# Side-chain swaps in a nanobody designed against an *Acinetobacter* isomerase

The target was *Acinetobacter* 5-carboxymethyl-2-hydroxymuconate Delta-isomerase: MPHIIVEQSANLKNIDAIDLLTELNHALFASGSVAHIDEIKSRLRIDDDFVIGSGNHHQAYIHVKIHLLSGRTFEQKQKISECVMQRLKQYKFFNADQLELQLCVELIEMDREFYIKTKLNLN

The starting binder was a 117-residue nanobody: QVQLQESGGGLVEAGGSLRLSCLGSGLISGLSIVGWFRQAPGKEREFVASILSTGGRTNYADSVKGRFTISRDNAKNTVYLQMSSLKPEDTAVYYCAGSRGFEDPVWGQGTQVTVSS

A model of the two together, with the target as the first chain:
Amino acid sequence: MPHIIVEQSANLKNIDAIDLLTELNHALFASGSVAHIDEIKSRLRIDDDFVIGSGNHHQAYIHVKIHLLSGRTFEQKQKISECVMQRLKQYKFFNADQLELQLCVELIEMDREFYIKTKLNLN
Amino acid sequence: QVQLQESGGGLVEAGGSLRLSCLGSGLISGLSIVGWFRQAPGKEREFVASILSTGGRTNYADSVKGRFTISRDNAKNTVYLQMSSLKPEDTAVYYCAGSRGFEDPVWGQGTQVTVSS
């Protein structure tokens, strides 16, 4: 049951969060590791307080954390990370400021025995 | 494809105010982000302000914070840049631009703003 957590530095402006997250969900789904796209839940967090190195203000980051249940092979996990990174690289940042952007994708395994999910219909 | 047209530029004295308009030929609401950029002679184009179509979140360059306000009127298919406390360094051609995140931006042709000392 994948979760995508995107954290970005606040100086990286003009991100359409819904569009970005939707496309990252599709990239993860296209890697072939999830039976239904509806299992993928994603969110974006903006880090208002951040420092990169010595804090020169010409650098920014996007850090994508992908949380997956354990049990996939090394090759499957590598494919997931690569598919998500390739889609992230295609985002057209609407900003003329001269920023050096670091794109980071990290895959984190969740223990299957400590993860519980259910559905509830709210009327 | 949406085409963007700026208007409202002109000559204004320092400390004055001016409102720029960006009118779309198609629905501006189809662009997830619309913004203003400016380019002074001999300089690179720089970001001024932007507004998201959903939620209306705005962003400003530090050099214009507190002096400029971006707004959107979807009924008029127009994005505005209200400029106040203008300075000679605000002199530039002002461009409206819009984007959907994974597509290249569309640009207007620009409107000249000249701030006299």

The site combined two target loops, around Asn14 and Phe94, with helical residues including Asp19, Glu23 and Gln90. The binder's CDR2 met the first loop, CDR3 covered the second and the helices, and CDR1 bridged the loops. Numbering is sequential rather than by an antibody scheme. All structures and effects on binding were computed, not measured.

## Trial 1

In p.Gly35Ser + p.Ser50Arg, the original glycine grazed target Phe94 and the serine hydrogen-bonded to target Asn14. The variant ranked worse than the start, which remained the working design. It had no reliable pose, possibly because arginine crowded Asn14.

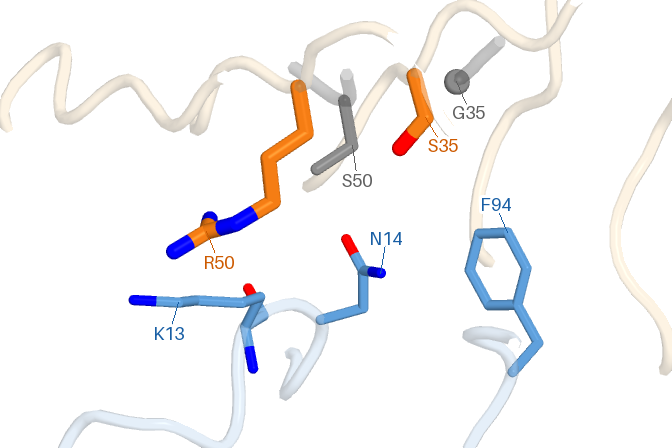
The p.Gly35Ser + p.Ser50Arg swaps near target Lys13, Asn14 and Phe94, with old side chains gray, new ones orange and target residues blue. In every panel, a dashed line is a polar contact in that particular model; the text counts only contacts that most of the models share.

## Trial 2

The swaps p.Val34Ile + p.Ala97Trp replaced a marginal and a firmer contact with target Phe94, respectively. The ranking hardly moved, and neither was kept. Trp97 packed against Phe94, but Ile34 made no stable contact and binder Ile33 lost that ring, suggesting that one contact had displaced another.

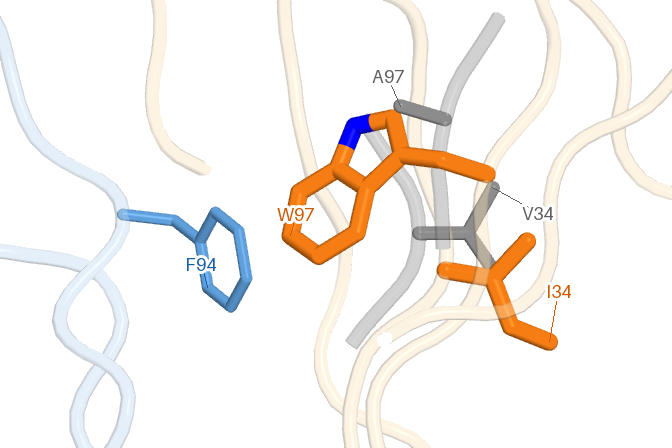
The p.Val34Ile + p.Ala97Trp swaps beside target Phe94.

## Trial 3

Before p.Leu52Val + p.Asn59His, the leucine brushed target Ile15, while the asparagine lay against target Lys13 and hydrogen-bonded to Asn14. A predicted loss followed, and the pair was dropped. The pose was uncertain; histidine may have been unable to reproduce the amide's bond.

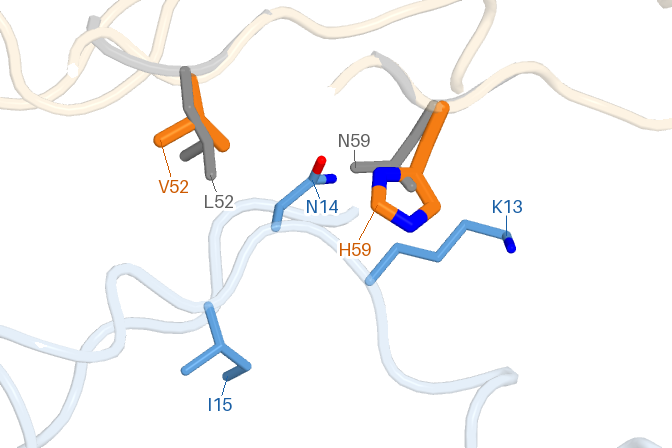
The p.Leu52Val + p.Asn59His swaps, overlaid on the earlier pose, near target Lys13, Asn14 and Ile15.

## Trial 4

In p.Thr54Ser + p.Phe102Leu, the threonine had no stable contact, whereas the phenylalanine spanned target Asp19, Leu20, Glu23, Arg87, Gln90 and Tyr91. The variant was predicted to bind better and became the working design. Ser54 met target Ile18, and Leu102 kept only Arg87, Gln90 and Tyr91. Smaller side chains may have let both loops settle, although their contributions were not separated.

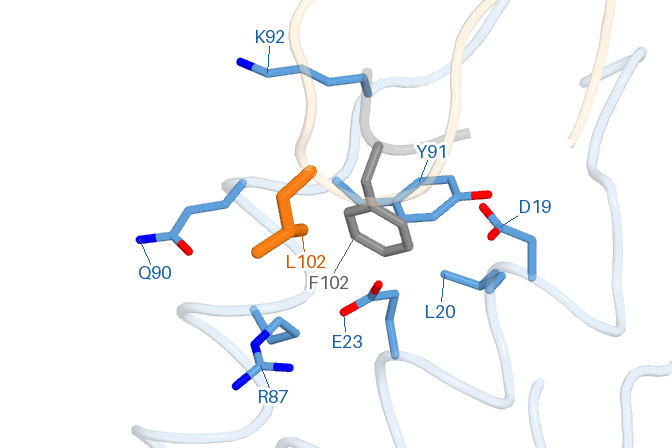
The p.Phe102Leu swap among target Asp19, Leu20, Glu23, Arg87, Gln90 and Tyr91.

## Trial 5

The swap p.Glu103Asp shortened an acidic side chain that only skimmed target Lys92. It ranked far worse and was discarded. No dependable pose emerged, which so marginal a contact did not explain.

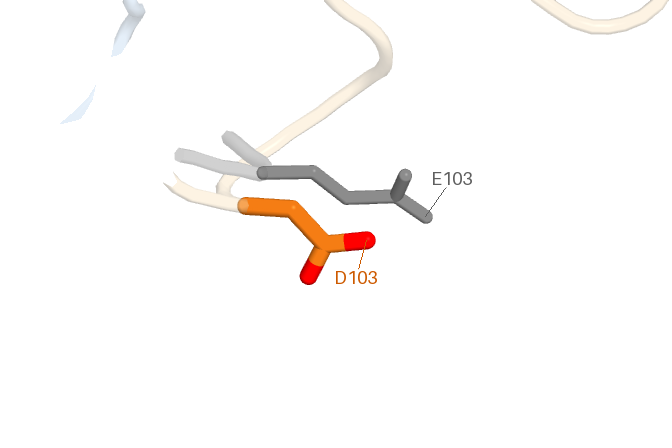
The p.Glu103Asp swap, overlaid on the earlier pose, with no target residue close enough to draw.

## Trial 6

The pair p.Ser54Val + p.Ala97Leu altered residues resting on target Ile18 and Phe94, respectively. The predicted loss was large, and the working design stood. The binder could not be placed reliably. Since position 97 had accommodated tryptophan, bulk there seemed an insufficient explanation; losing the serine hydroxyl may have mattered.

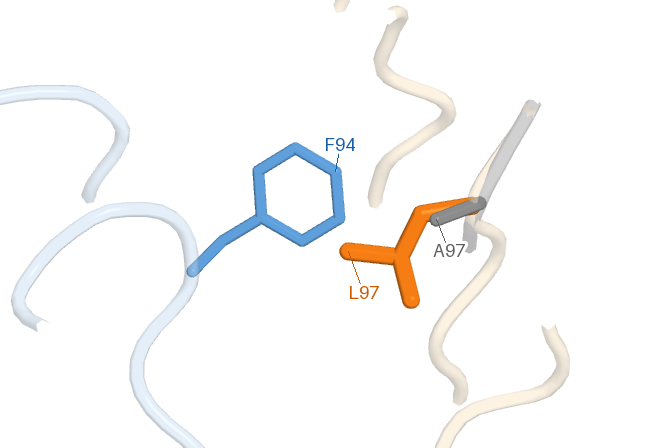
The p.Ala97Leu swap, overlaid on the earlier pose, beside target Phe94.

## Trial 7

In p.Ile33Ser + p.Ala97Tyr, both original residues packed against target Phe94, and the isoleucine also reached Asn14. Predicted to bind far worse, the variant was set aside. Its pose was unresolved, perhaps because serine removed a hydrophobic bridge between the target loops.

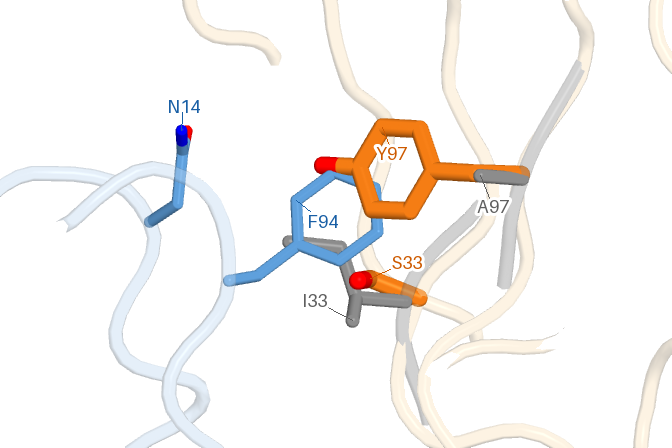
The p.Ile33Ser + p.Ala97Tyr swaps, overlaid on the earlier pose, near target Asn14 and Phe94.

## Trial 8

The swaps p.Ser53Lys + p.Ser99Asn replaced serines in slight contact with the target, the first at Asp16 and the second at Lys92 and Phe94. They brought a predicted gain and were carried forward. Asn99 hydrogen-bonded to the target Lys92 backbone, while the backbones of Lys53 and binder Ser54 bonded to target Asp16. Binder Leu52 and Phe37 gained packing on target Ile15 and Asn95, respectively, although binder Phe47 left Asn14. The new bonds plausibly anchored both target loops.

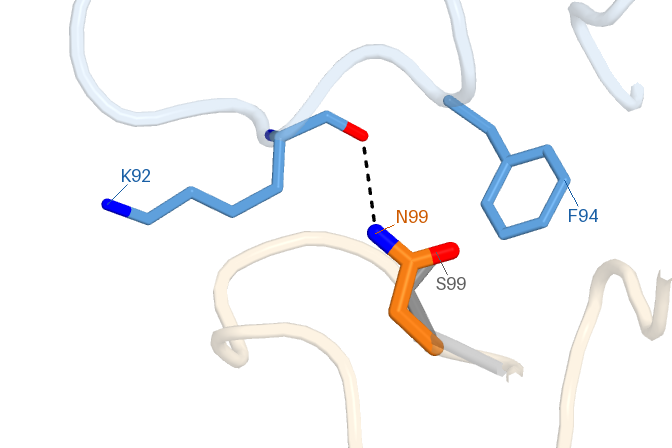
The p.Ser99Asn swap near target Lys92 and Phe94.

## Trial 9

Four swaps came together in p.Ser32Leu + p.Asn99Asp + p.Gly101Pro + p.Leu102Arg. Ser32 had touched target Asp16 and Asp19, Asn99 and Gly101 had bonded to the target Lys92 backbone, and Gly101 also to Asp19. Leu102 had covered target Glu23, Arg87, Gln90 and Tyr91. The set ranked far worse and was rejected. It lacked a credible pose, possibly in part because proline has no backbone NH to donate.

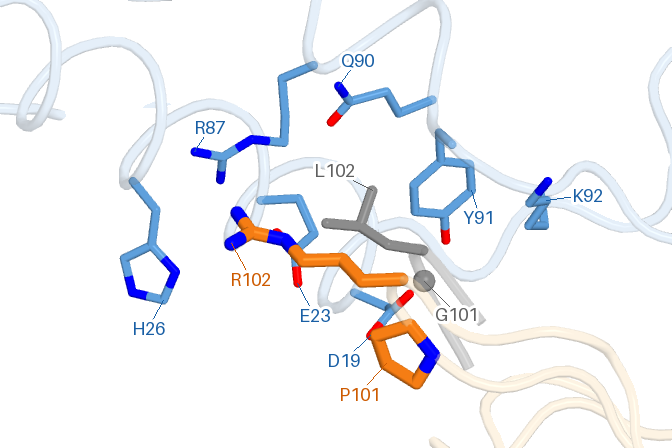
The p.Gly101Pro + p.Leu102Arg swaps, overlaid on the earlier pose, near target Asp19, Glu23, Tyr91 and Lys92.

## Trial 10

In p.Gly30Ser + p.Ile33Val + p.Leu52Pro + p.Leu102Phe, the glycine had no stable contact. Ile33 bridged target Asn14 and Phe94, Leu52 lined target Asn14, Ile15 and Asp16, and Leu102 lay around target Tyr91. A large predicted loss left the working design unchanged. Val33 kept its partners and Phe102 added target Leu20, but Pro52 disengaged. Backbone bonds from binder residues 53 and 54 to Asp16, and from 101 to Asp19, disappeared. Proline may have distorted CDR2, outweighing a new salt bridge between binder Arg57 and target Asp48.

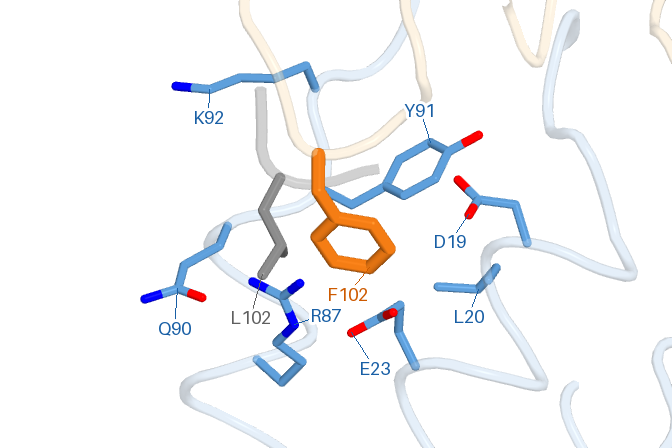
The p.Leu102Phe swap near target Leu20, Glu23, Arg87, Gln90 and Tyr91.

## Trial 11

With p.Leu102Tyr + p.Glu103Trp, aromatics replaced the leucine against target Glu23, Arg87, Gln90 and Tyr91 and the glutamate grazing target Lys92. This variant was predicted to bind far worse and was not retained. No trustworthy pose was found; two adjacent rings may have overcrowded CDR3.

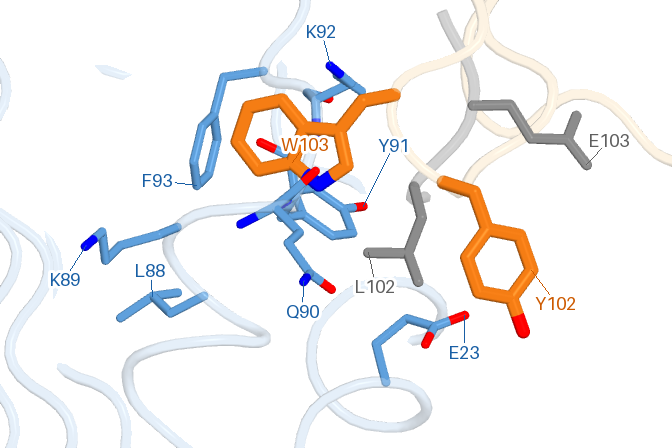
The p.Leu102Tyr + p.Glu103Trp swaps, overlaid on the earlier pose, near target Glu23, Gln90, Tyr91 and Lys92.

## Trial 12

The swap p.Gly101Leu added a side chain where the backbone alone had bonded to target Asp19 and Lys92. It ranked better and entered the working design. Leu101 kept the Lys92 bond and exchanged the other for packing on target Asp19, Leu20, Glu23 and Tyr91, probably filling vacant space. Asp19 instead gained a hydrogen bond from binder Ser32, which left Asp16, and a salt bridge with binder Lys53.

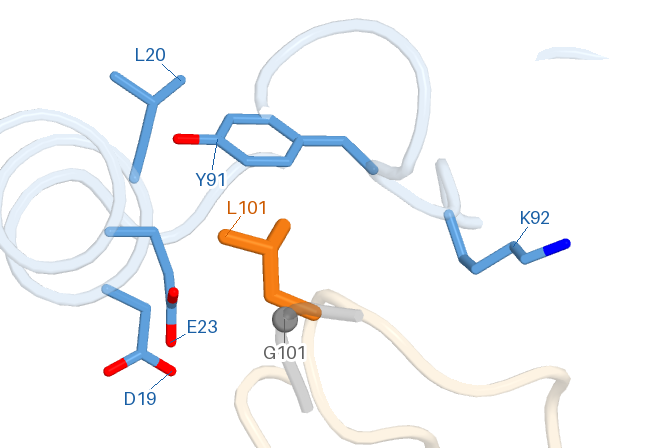
The p.Gly101Leu swap among target Asp19, Leu20, Glu23, Tyr91 and Lys92.

## Trial 13

The set p.Leu52Glu + p.Leu101Met + p.Leu102Arg + p.Glu103Lys replaced the leucine along target Asn14 to Asp16, both leucines around target Glu23 and Tyr91, and the glutamate near target Lys92. The result was a large predicted loss, and none was kept. The pose was indeterminate. Like charges may have repelled, with Glu52 facing target Asp16 and the new basic residues near target Arg87 and Lys92.

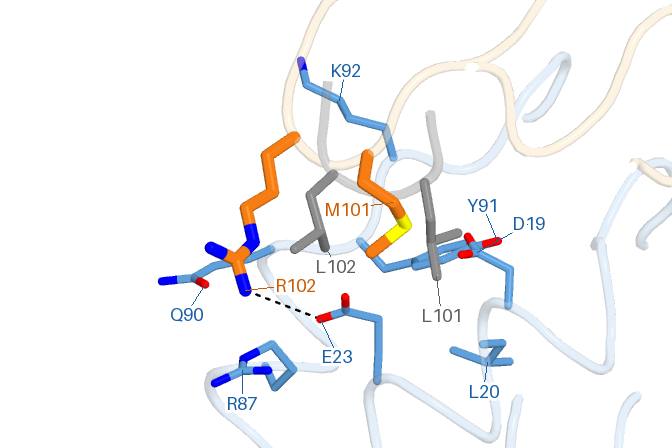
The p.Leu101Met + p.Leu102Arg swaps near target Asp19, Glu23, Arg87, Tyr91 and Lys92.

## Trial 14

In p.Asn59Thr + p.Gly98Ser, the asparagine by then only brushed target Lys13 and Asn14, and the glycine target Phe94. The pair ranked far worse and was abandoned. These light contacts did not explain the lack of a reliable pose, though the glycine may have supported the shape of CDR3.

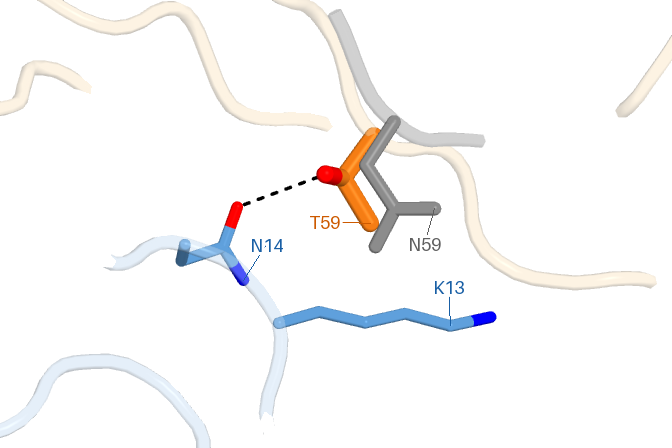
The p.Asn59Thr swap beside target Lys13 and Asn14.

## Trial 15

The swaps p.Leu31Phe + p.Ile33Val + p.Val34Trp + p.Leu52Ile involved two residues without stable contacts, Leu31 and Val34. Ile33 touched target Asn14 and Phe94, and Leu52 target Asn14 to Asp16. The combination was predicted to bind better and became the working design. Val33 and Ile52 kept the same partners, Phe31 made no stable contact, and Trp34 merely grazed Phe94. The contacts offered little explanation; packing within the binder may have improved.

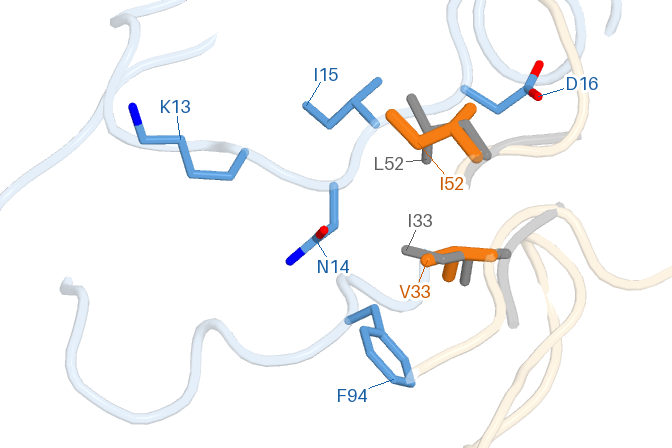
The p.Ile33Val + p.Leu52Ile swaps near target Asn14, Ile15, Asp16 and Phe94.

## Trial 16

The swap p.Glu103Asp was repeated in this new background, where the glutamate still skimmed target Lys92. The ranking was essentially unchanged, and glutamate stayed. Aspartate made the same faint contact, so the loss in trial 5 apparently depended on the surrounding sequence.

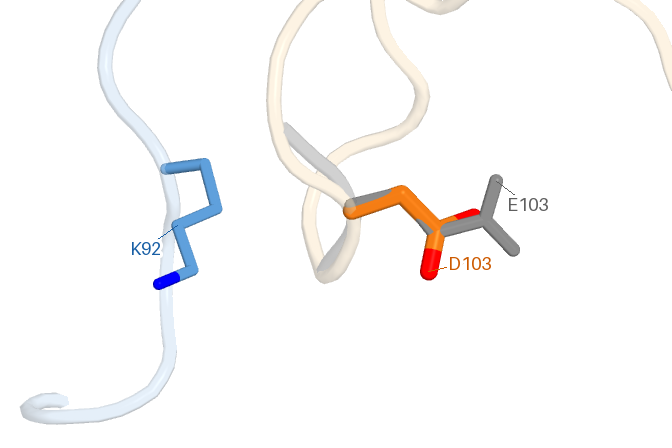
The p.Glu103Asp swap near target Lys92.

## Trial 17

The reversion p.Ile52Leu changed the residue lining target Asn14, Ile15 and Asp16. It ranked about level and was not adopted. Leu52 lost Asp16 and binder Val33 lost Asn14, yet either isomer seemed adequate, suggesting that the gain in trial 15 came mainly from CDR1.

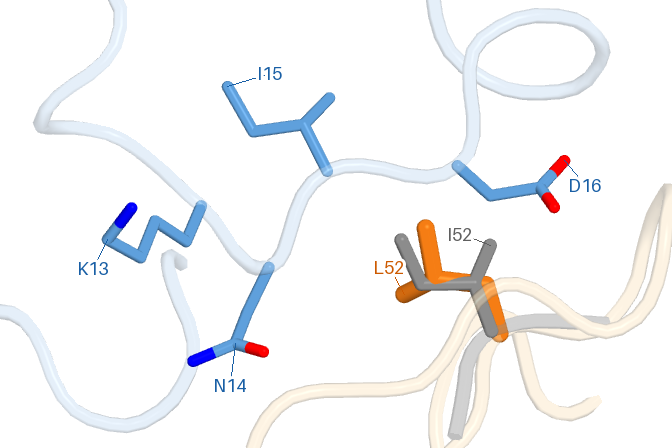
The p.Ile52Leu swap beside target Asn14, Ile15 and Asp16.

## Trial 18

In p.Leu101Phe, the leucine had packed on target Asp19, Glu23 and Tyr91 and bonded to the Lys92 backbone. The predicted loss was large, so leucine remained. Phe101 kept the packing but not the bond, while binder Ile52 and Leu102 lost target Ile15 and Tyr91, respectively. The ring probably wedged the surfaces apart.

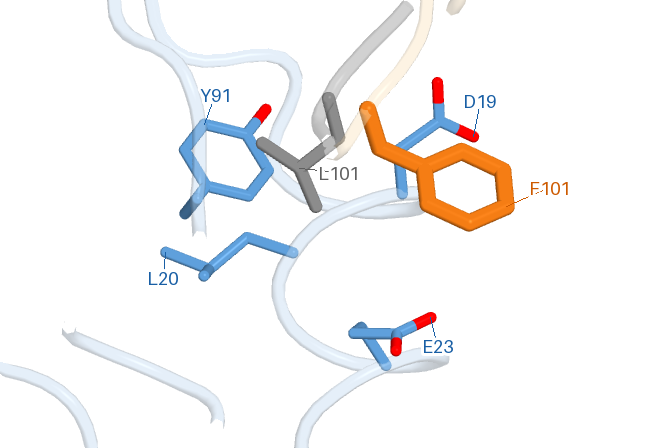
The p.Leu101Phe swap among target Asp19, Leu20, Glu23 and Tyr91.

## Trial 19

The set p.Val33Ile + p.Trp34Gln + p.Ala97Ser + p.Leu101Ile changed three residues touching target Phe94, the tryptophan only lightly, and the leucine against target Asp19, Glu23 and Tyr91. It ranked far worse and was discarded. All four positions kept their contacts, and Ile101 added target Leu20. However, binder Ser32 traded its hydrogen bond to Asp19 for packing, and binder Ile52 and Leu102 again lost Ile15 and Tyr91. A subtle shift in fit seemed likely, but no single swap could be blamed.

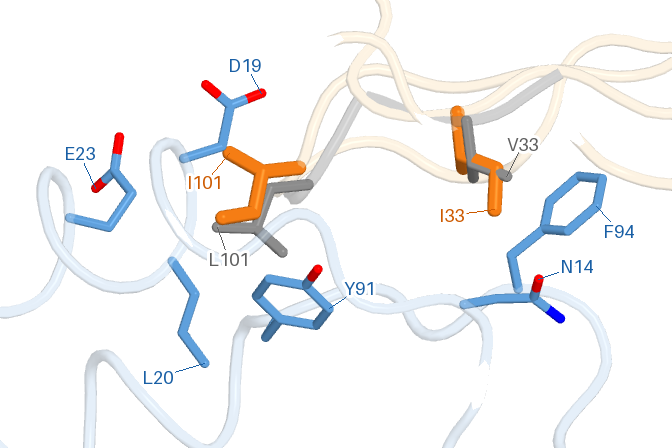
The p.Val33Ile + p.Leu101Ile swaps near target Asn14, Asp19, Glu23, Tyr91 and Phe94.

## The resulting design and the target's preferences

The best design, from trial 15, also carried the swaps of trials 4, 8 and 12. It ranked far better than the start and had a confidently predicted interface.

Its sequence was: QVQLQESGGGLVEAGGSLRLSCLGSGLISGFSVWGWFRQAPGKEREFVASIIKSGGRTNYADSVKGRFTISRDNAKNTVYLQMSSLKPEDTAVYYCAGNRLLEDPVWGQGTQVTVSS

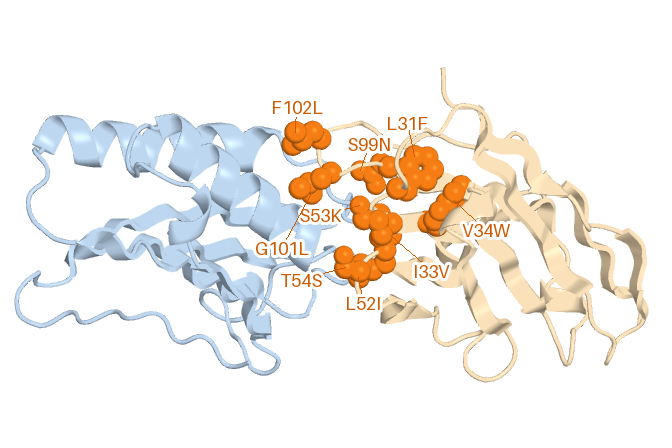
The final complex, with the target pale blue, the binder pale orange and side chains differing from the start as orange spheres.

At the target's Asn14 loop, the predictions favored small polar partners at binder positions 50, 54 and 59, with leucine or isoleucine at 52 and backbone bonds from 53 and 54 to target Asp16. Target Asp19 was met by binder Ser32 and Lys53, and target Phe94 by the hydrophobic Val33, Phe37 and Ala97. Target Lys92 offered its backbone to binder Asn99 and Leu101, and its charge to binder Asp104. The patch around target Glu23 and Tyr91 was best served by leucines at 101 and 102.

The predictions argued most directly against phenylalanine at 101. Less certainly, because these swaps came in combinations, they disfavored proline at 52 or 101, charge at 52 or 102, serine at 33 and replacement of Ser50 or Asn59. Overall, they favored aliphatic packing that left the backbone hydrogen bonds to target Asp16 and Lys92 intact.